# Mutations in a nanobody modelled against a Helicobacter STAS domain-containing protein

Target, a STAS domain-containing protein from Helicobacter: MPNVFTMEGGIEDRRLSVVCTGQIRDYDEYKNFKSDLFELAETDEISHLKNKAFDVLEVKFIDSHPLPTCLIGFFLKLYERDKISVNLITNENKMLSFFIAMFLDEKLNVKLFL

Starting nanobody (VHH): EVQLVESGGGVVQPGGSLRLSCAASGFTLSSYYMYWYRQAAGIERELIASIDDGGNTQYVDSVKGRFTISRDNSENTMYLQMNSLRAEDTGLYYCATILIEGELPTEVWGQGTLVTVSS

Here is the predicted structure of the unmutated complex.
Amino acid sequence: MPNVFTMEGGIEDRRLSVVCTGQIRDYDEYKNFKSDLFELAETDEISHLKNKAFDVLEVKFIDSHPLPTCLIGFFLKLYERDKISVNLITNENKMLSFFIAMFLDEKLNVKLFL
Amino acid sequence: EVQLVESGGGVVQPGGSLRLSCAASGFTLSSYYMYWYRQAAGIERELIASIDDGGNTQYVDSVKGRFTISRDNSENTMYLQMNSLRAEDTGLYYCATILIEGELPTEVWGQGTLVTVSS
Repeated sequence: MPNVFTMEGGIEDRRLSVVCTGQIRDYDEYKNFKSDLFELAETDEISHLKNKAFDVLEVKFIDSHPLPTCLIGFFLKLYERDKISVNLITNENKMLSFFIAMFLDEKLNVKLFL
Repeated sequence: EVQLVESGGGVVQPGGSLRLSCAASGFTLSSYYMYWYRQAAGIERELIASIDDGGNTQYVDSVKGRFTISRDNSENTMYLQMNSLRAEDTGLYYCATILIEGELPTEVWGQGTLVTVSS
């Protein structure tokens, strides 16, 4: 099967805002997630590592729980090392509860929407 | 090389206790958020306990009051004390963390230690 998730969005004034619908199930889909994300930011991962392309990342997750640990690590690195403000918004209470249990909800500003 | 190694699993009767260890090498355990997961047969791996870099702890409801996560920074080791064990606690127990020191984040998982609770 092709990727379960889809991604839409774009970058404006160094704010990358995307909506991700569906699950990211394994490491290959995580790589696809990153590729799609940086494409919407009009850059690539290597270029971003040298000179960050955005200061704020907002990802709205629709039916995406659970996230793979590698993706959580990617967001955490963006926040801790790249000093990018990360906002993760989810339609699933299970995802919010999971991030709270990991002590990561405040760092990644995880919120529920209905 | 970065590594996590679990030990302390075994066979125990219901109501019994076990203490699991998670020894870290190649990084300082107390600088990272550390996690315990478990996996029963036919079920996805689940997070059960967490400890942050300040020593604060959280537990899922199914283990709260029975399991205690702790660490010994001088031995670079995390522990999971499991009391009042039940049959449903049977499974493979993993410790894990996420390192962000390199260019890319690195998941670190142990090999797992088996806990069997049977009468």

The site was largely helical. In the starting design, the binder's CDR1 and CDR2 loops lay around target Met102 and Phe103, while CDR3 covered the target helix bearing Thr69, Gly73, Lys77 and Arg81. Residues are numbered sequentially along each chain, not by an antibody scheme. All structures and mutational effects were computed, and none was measured experimentally.

## Glu107Lys

Glu107Lys, in CDR3, ranked about the same as the starting design and was not kept. The glutamate had touched target Thr69 and Cys70 and hydrogen-bonded to the Cys70 backbone. The mutant adopted a different pose, with the lysine against target Ile100, so the tie said little about charge preference at the original location.

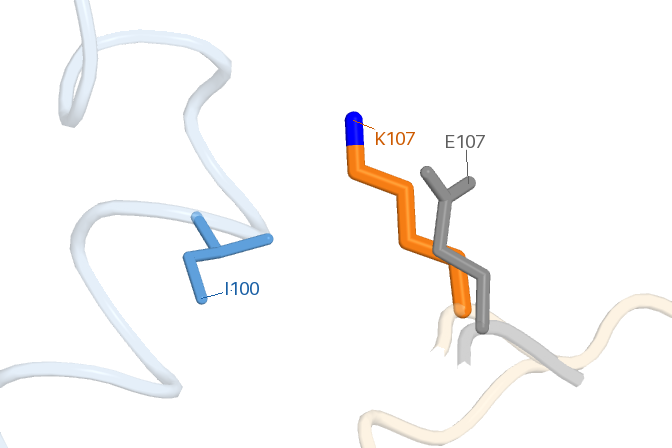
Glu107Lys near target Ile100, with the old binder laid onto the new pose (old side chain gray, new one orange, target residues blue). The close-ups each come from a single predicted structure, whose polar contacts are dashed; the description keeps to bonds found in a majority of the models.

## Ile51Met

Predicted binding was essentially unchanged by Ile51Met in CDR2, and the starting design was retained. Both hydrophobic side chains only grazed target Phe103, which probably left little to gain or lose.

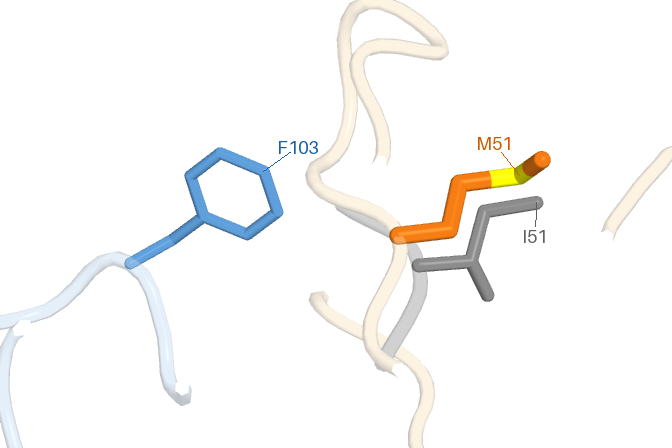
Ile51Met beside target Phe103.

## Ser50Phe and Leu104Val

The mutant combining Ser50Phe in CDR2 with Leu104Val in CDR3 was far less likely to bind, by the model, and could not be placed reliably. Binder Ser50 had hydrogen-bonded to the backbone of target Ala101 and rested against target Phe103, whereas binder Leu104 made only marginal contact. Phenylalanine lacks the hydroxyl and needs much more room, making it the likelier cause, although neither mutation was tested alone.

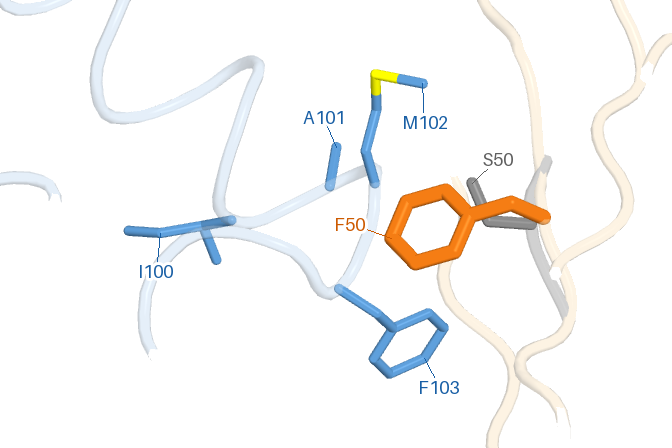
Ser50Phe laid onto the earlier design's pose, with target Ile100, Ala101, Met102 and Phe103.

## Tyr35Phe and Ile100Leu

Tyr35Phe in CDR1, paired with Ile100Leu in CDR3, ranked far worse than the starting design. Binder Tyr35 had hydrogen-bonded to the backbone of target Met102, and binder Ile100 had sat among target Leu76, Lys77, Glu80 and Arg81. Removing a hydroxyl and moving a methyl branch are conservative changes, yet together they left no dependable pose.

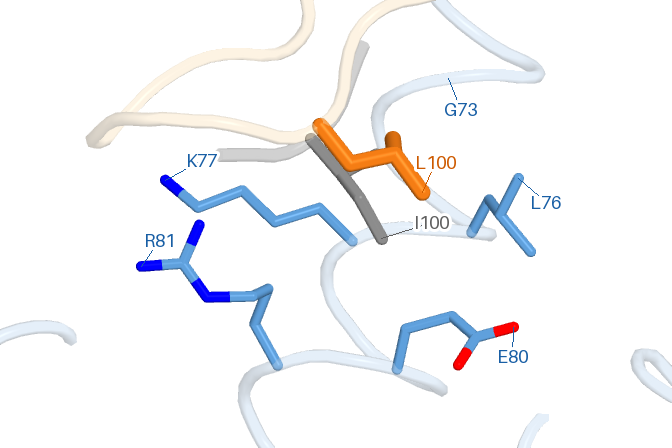
Ile100Leu with target Gly73, Leu76, Lys77, Glu80 and Arg81.

## Ile100Gln

With Ile100Gln alone, the nanobody was predicted to bind far more weakly, and its placement became uncertain. Target Leu76 and the aliphatic stems of the neighbouring charged residues presumably offered a hydrophobic surface that suited isoleucine better than a polar amide.

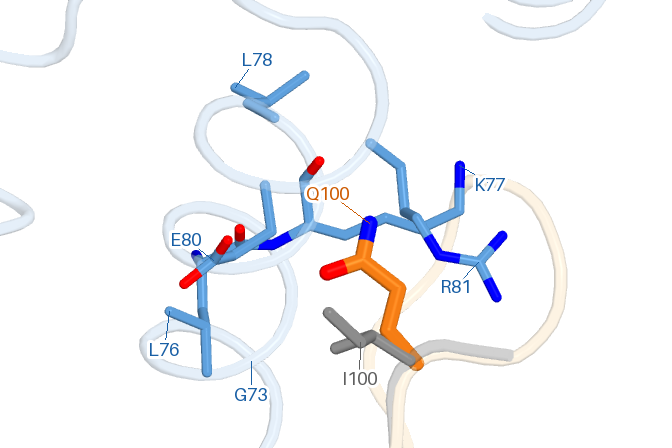
Ile100Gln laid onto the earlier design's pose, near target Leu76, Lys77, Glu80 and Arg81.

## Tyr35Phe

Tyr35Phe by itself underperformed the starting design by a wide margin in silico, again without a reliable pose. Since only the hydroxyl was removed, its hydrogen bond to the target Met102 backbone appeared important to the starting arrangement. This mutation could account for the earlier double mutant's result, leaving the effect of Ile100Leu unknown.

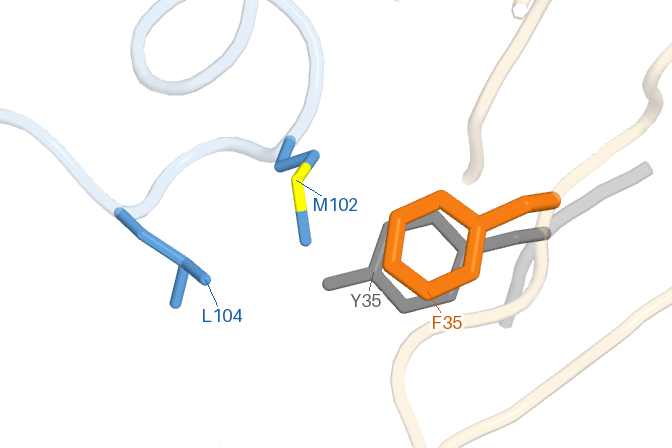
Tyr35Phe with target Met102 and Leu104.

## Gln58Arg and Glu101Asp

Predicted binding was stronger with Gln58Arg in CDR2 and Glu101Asp in CDR3, and this mutant became the best design so far. The arginine preserved the glutamine's hydrogen bond to the target Ile100 backbone and its packing against target Ile100 and Phe103, while adding a salt bridge to target Asp105. Binder residue 101 lost a backbone hydrogen bond to target Arg81 and now scarcely reached it. The new charge pair was a plausible source of the gain, but the mutations were not separated.

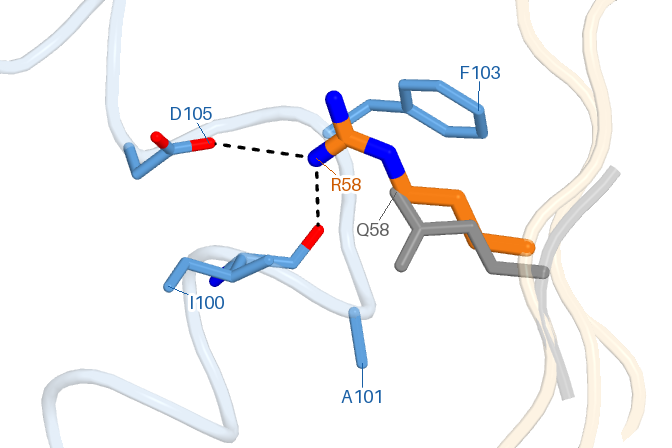
Gln58Arg with target Ile100, Ala101, Phe103 and Asp105.

## Ile51Tyr

Adding Ile51Tyr gave a mutant that ranked worse than the best design so far, and it was dropped. The isoleucine had brushed target Phe103, and the tyrosine made no consistent target contact. So small a loss hardly explained the result. Given that methionine had been tolerated, the bulky ring may have fitted poorly within the nanobody.

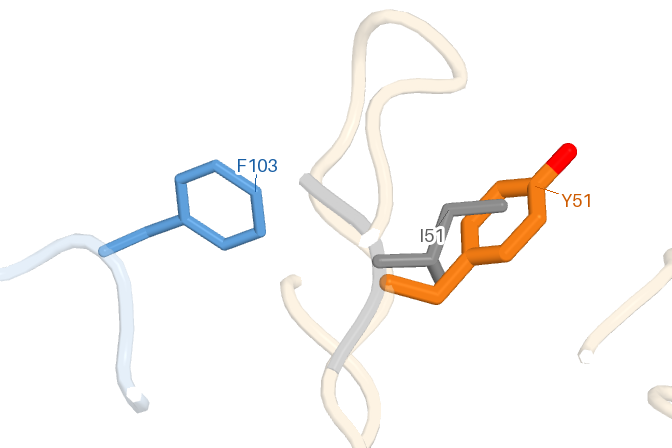
Ile51Tyr and target Phe103.

## Gly102Tyr

The CDR3 mutant Gly102Tyr was predicted to bind more tightly and was carried forward. Where glycine had only skimmed target Lys77, tyrosine lay against target Leu49, Lys77 and Arg81 and hydrogen-bonded to Asp82. An aromatic ring can cover the long stems of basic residues while its hydroxyl reaches an acid, which may explain the gain.

Other CDR3 contacts changed too. Binder Thr106 engaged target Gly73 and Lys77, binder Ile98 and Pro105 left Gly73, and binder Glu103 lost its backbone hydrogen bond to Lys77.

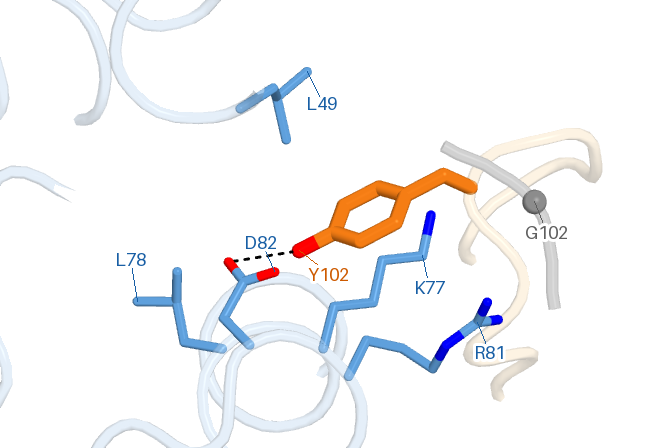
Gly102Tyr among target Leu49, Lys77, Leu78, Arg81 and Asp82.

## Leu104Pro

Leu104Pro, also in CDR3, outperformed the best design so far in silico and replaced it. The leucine had made glancing contact with target Lys77, whereas the proline rested on target Tyr27 in a shifted pose. Binder Tyr33 left target Phe103, gaining contact with target Leu76 and a hydrogen bond to Glu80, and the backbone of binder Ser31 bonded to target Arg81. Binder Tyr35 lost its hold on target Met102.

Proline stacks well on aromatic rings and restricts the backbone, so both local packing and a reshaped loop could have contributed.

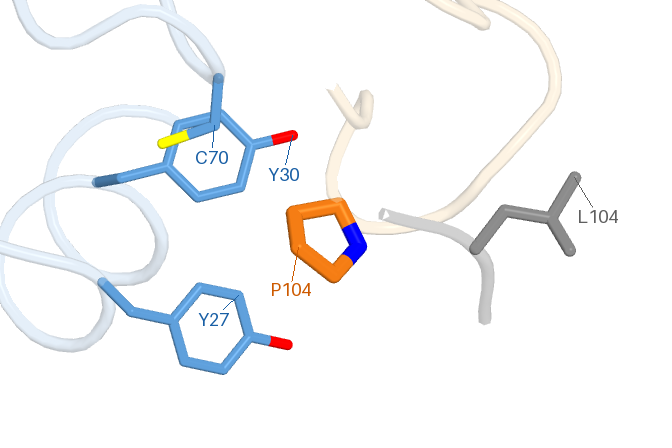
Leu104Pro with target Tyr27, Tyr30 and Cys70, the old binder laid onto the new pose.

## Pro105Tyr

At the next CDR3 position, Pro105Tyr made predicted binding far weaker and was not kept. The proline had lain against target Cys70 and Gly73. The tyrosine contacted target Gly73, Phe74 and Lys77 and formed a main-chain hydrogen bond with Cys70. However, binder Tyr33 and Tyr35 returned to their earlier partners, and binder Ser31 lost its bond to target Arg81. The new local contacts apparently could not replace the loop shape that proline supported.

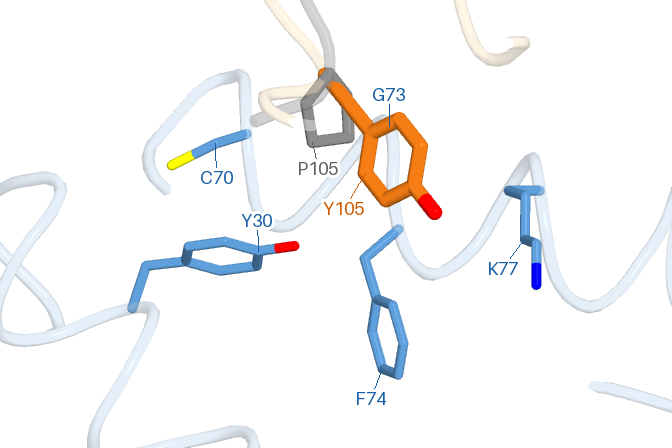
Pro105Tyr with target Tyr30, Cys70, Gly73, Phe74 and Lys77.

## Pro104Val and Pro105Val

The double mutant Pro104Val and Pro105Val ranked far worse, so both prolines stayed. Binder residue 104 lost target Tyr27 and found no stable partner, while residue 105 kept target Gly73 but exchanged Cys70 for Lys77. The pose shifted, and CDR1 again reverted to its earlier contacts. Valine is hydrophobic and close to proline in size, which suggested that the ring mattered at one or both positions.

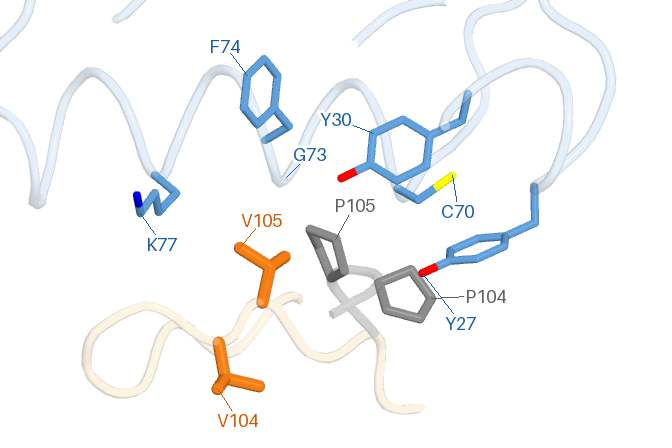
Pro104Val and Pro105Val with target Tyr27, Tyr30, Cys70, Gly73, Phe74 and Lys77.

## Asp52Tyr and Tyr59Lys

Together, Asp52Tyr and Tyr59Lys in CDR2 left the nanobody less likely to bind, by the model, and were discarded. Binder Asp52 had formed a salt bridge with target Lys107. Its replacement touched target Glu80 and hydrogen-bonded to Arg81, while binder Asp53 lost its salt bridge to that arginine. Binder residue 59 remained at the fringe of target Phe103. The lost charge pairs offered the simplest explanation, though an effect of Tyr59Lys was not excluded.

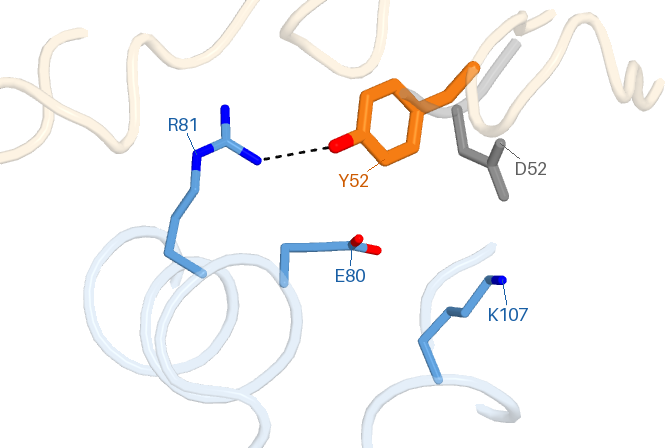
Asp52Tyr with target Glu80, Arg81 and Lys107.

## Asp101Gly and Glu107Asn

A mutant carrying Asp101Gly and Glu107Asn in CDR3 was predicted to bind much more weakly and was set aside. In the best design so far, binder Asp101 formed a salt bridge with target Arg81, which glycine could not supply. The asparagine kept contact with target Thr69 and added a hydrogen bond, but CDR1 slipped back to its earlier partners. Lost charge and a more flexible loop were plausible causes, with each mutation's share unresolved.

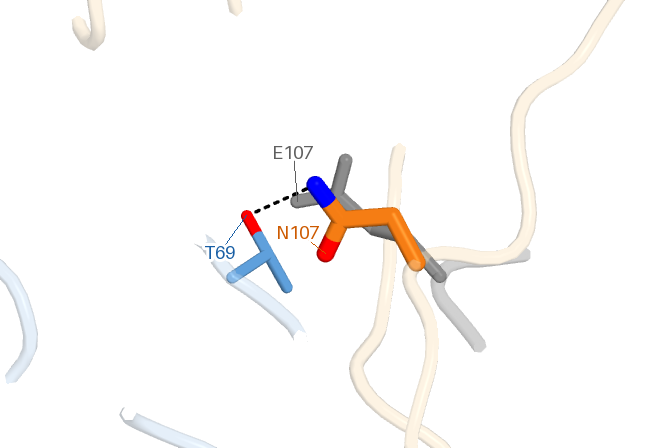
Glu107Asn beside target Thr69.

## Asp101Glu and Glu103Lys

Asp101Glu with Glu103Lys, both in CDR3, heavily underperformed the best design so far in silico. The longer acid at binder position 101 retained the salt bridge to target Arg81. Binder Glu103 had packed against and hydrogen-bonded to target Tyr30 and paired with target Lys34, whereas the lysine made no lasting contact, even with nearby target Glu45. This pointed to the charge reversal as the main cost, without isolating it.

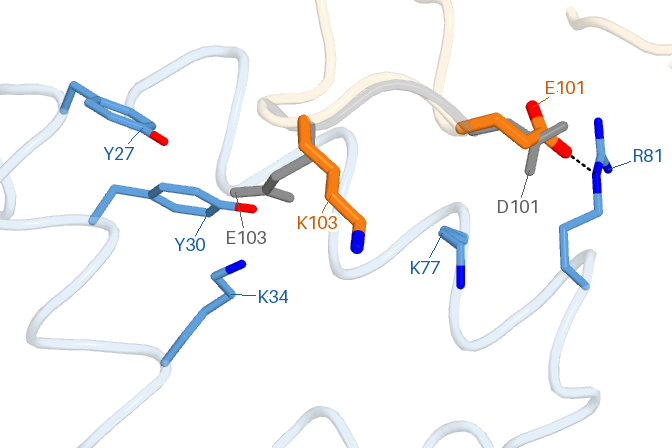
Asp101Glu and Glu103Lys with target Tyr27, Tyr30, Lys34, Lys77 and Arg81.

## Tyr33Glu

Tyr33Glu in CDR1 left the ranking about level and was not adopted. The tyrosine had contacted target Leu76, Glu80, Leu104 and Lys107 and hydrogen-bonded to Glu80. The glutamate instead formed a salt bridge with Lys107, which may have offset both the lost packing and its proximity to the like-charged Glu80.

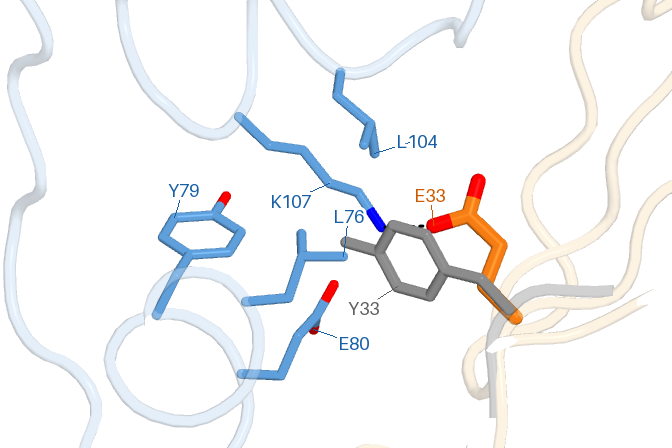
Tyr33Glu with target Leu76, Tyr79, Glu80, Leu104 and Lys107.

## Final design and target preferences

The best design overall carried Gln58Arg, Glu101Asp, Gly102Tyr and Leu104Pro. It ranked far better than the start, and its interface was predicted with confidence.

Final sequence: EVQLVESGGGVVQPGGSLRLSCAASGFTLSSYYMYWYRQAAGIERELIASIDDGGNTRYVDSVKGRFTISRDNSENTMYLQMNSLRAEDTGLYYCATILIDYEPPTEVWGQGTLVTVSS

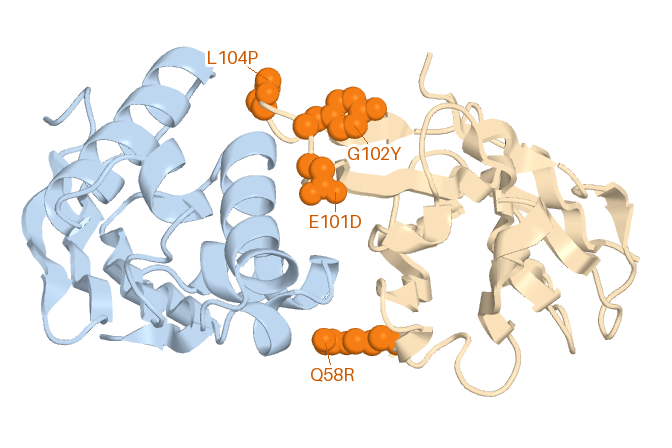
The final complex, with the target pale blue, the binder pale orange and side chains that differ from the start as orange spheres.

The predictions favored a CDR3 with hydrophobic Ile100 against the target helix around Leu76, Pro104 on target Tyr27, and Pro105 on target Cys70 and Gly73. Tyrosine was preferred to glycine at binder position 102, although its contacts did not persist in the final pose. Binder Leu47, Arg58 and Val60 covered target Phe103.

Around this packing, the predictions favored complementary charges: binder Arg58 opposite target Asp105, binder Asp52 opposite target Lys107, binder Asp53 and Asp101 opposite target Arg81, and binder Glu103 opposite target Lys34. Support for these pairs came from modelled contacts and double mutants. Binder position 33 accepted either tyrosine or glutamate.

By the model, the binder changes to avoid were glutamine at 100, tyrosine at 51, replacement of the CDR3 prolines, and combinations that removed the paired acids. The starting pose also appeared to need the Tyr35 hydroxyl and probably a small residue at 50. An added hydrogen bond did not improve predicted binding when it came at the expense of a proline or a salt bridge.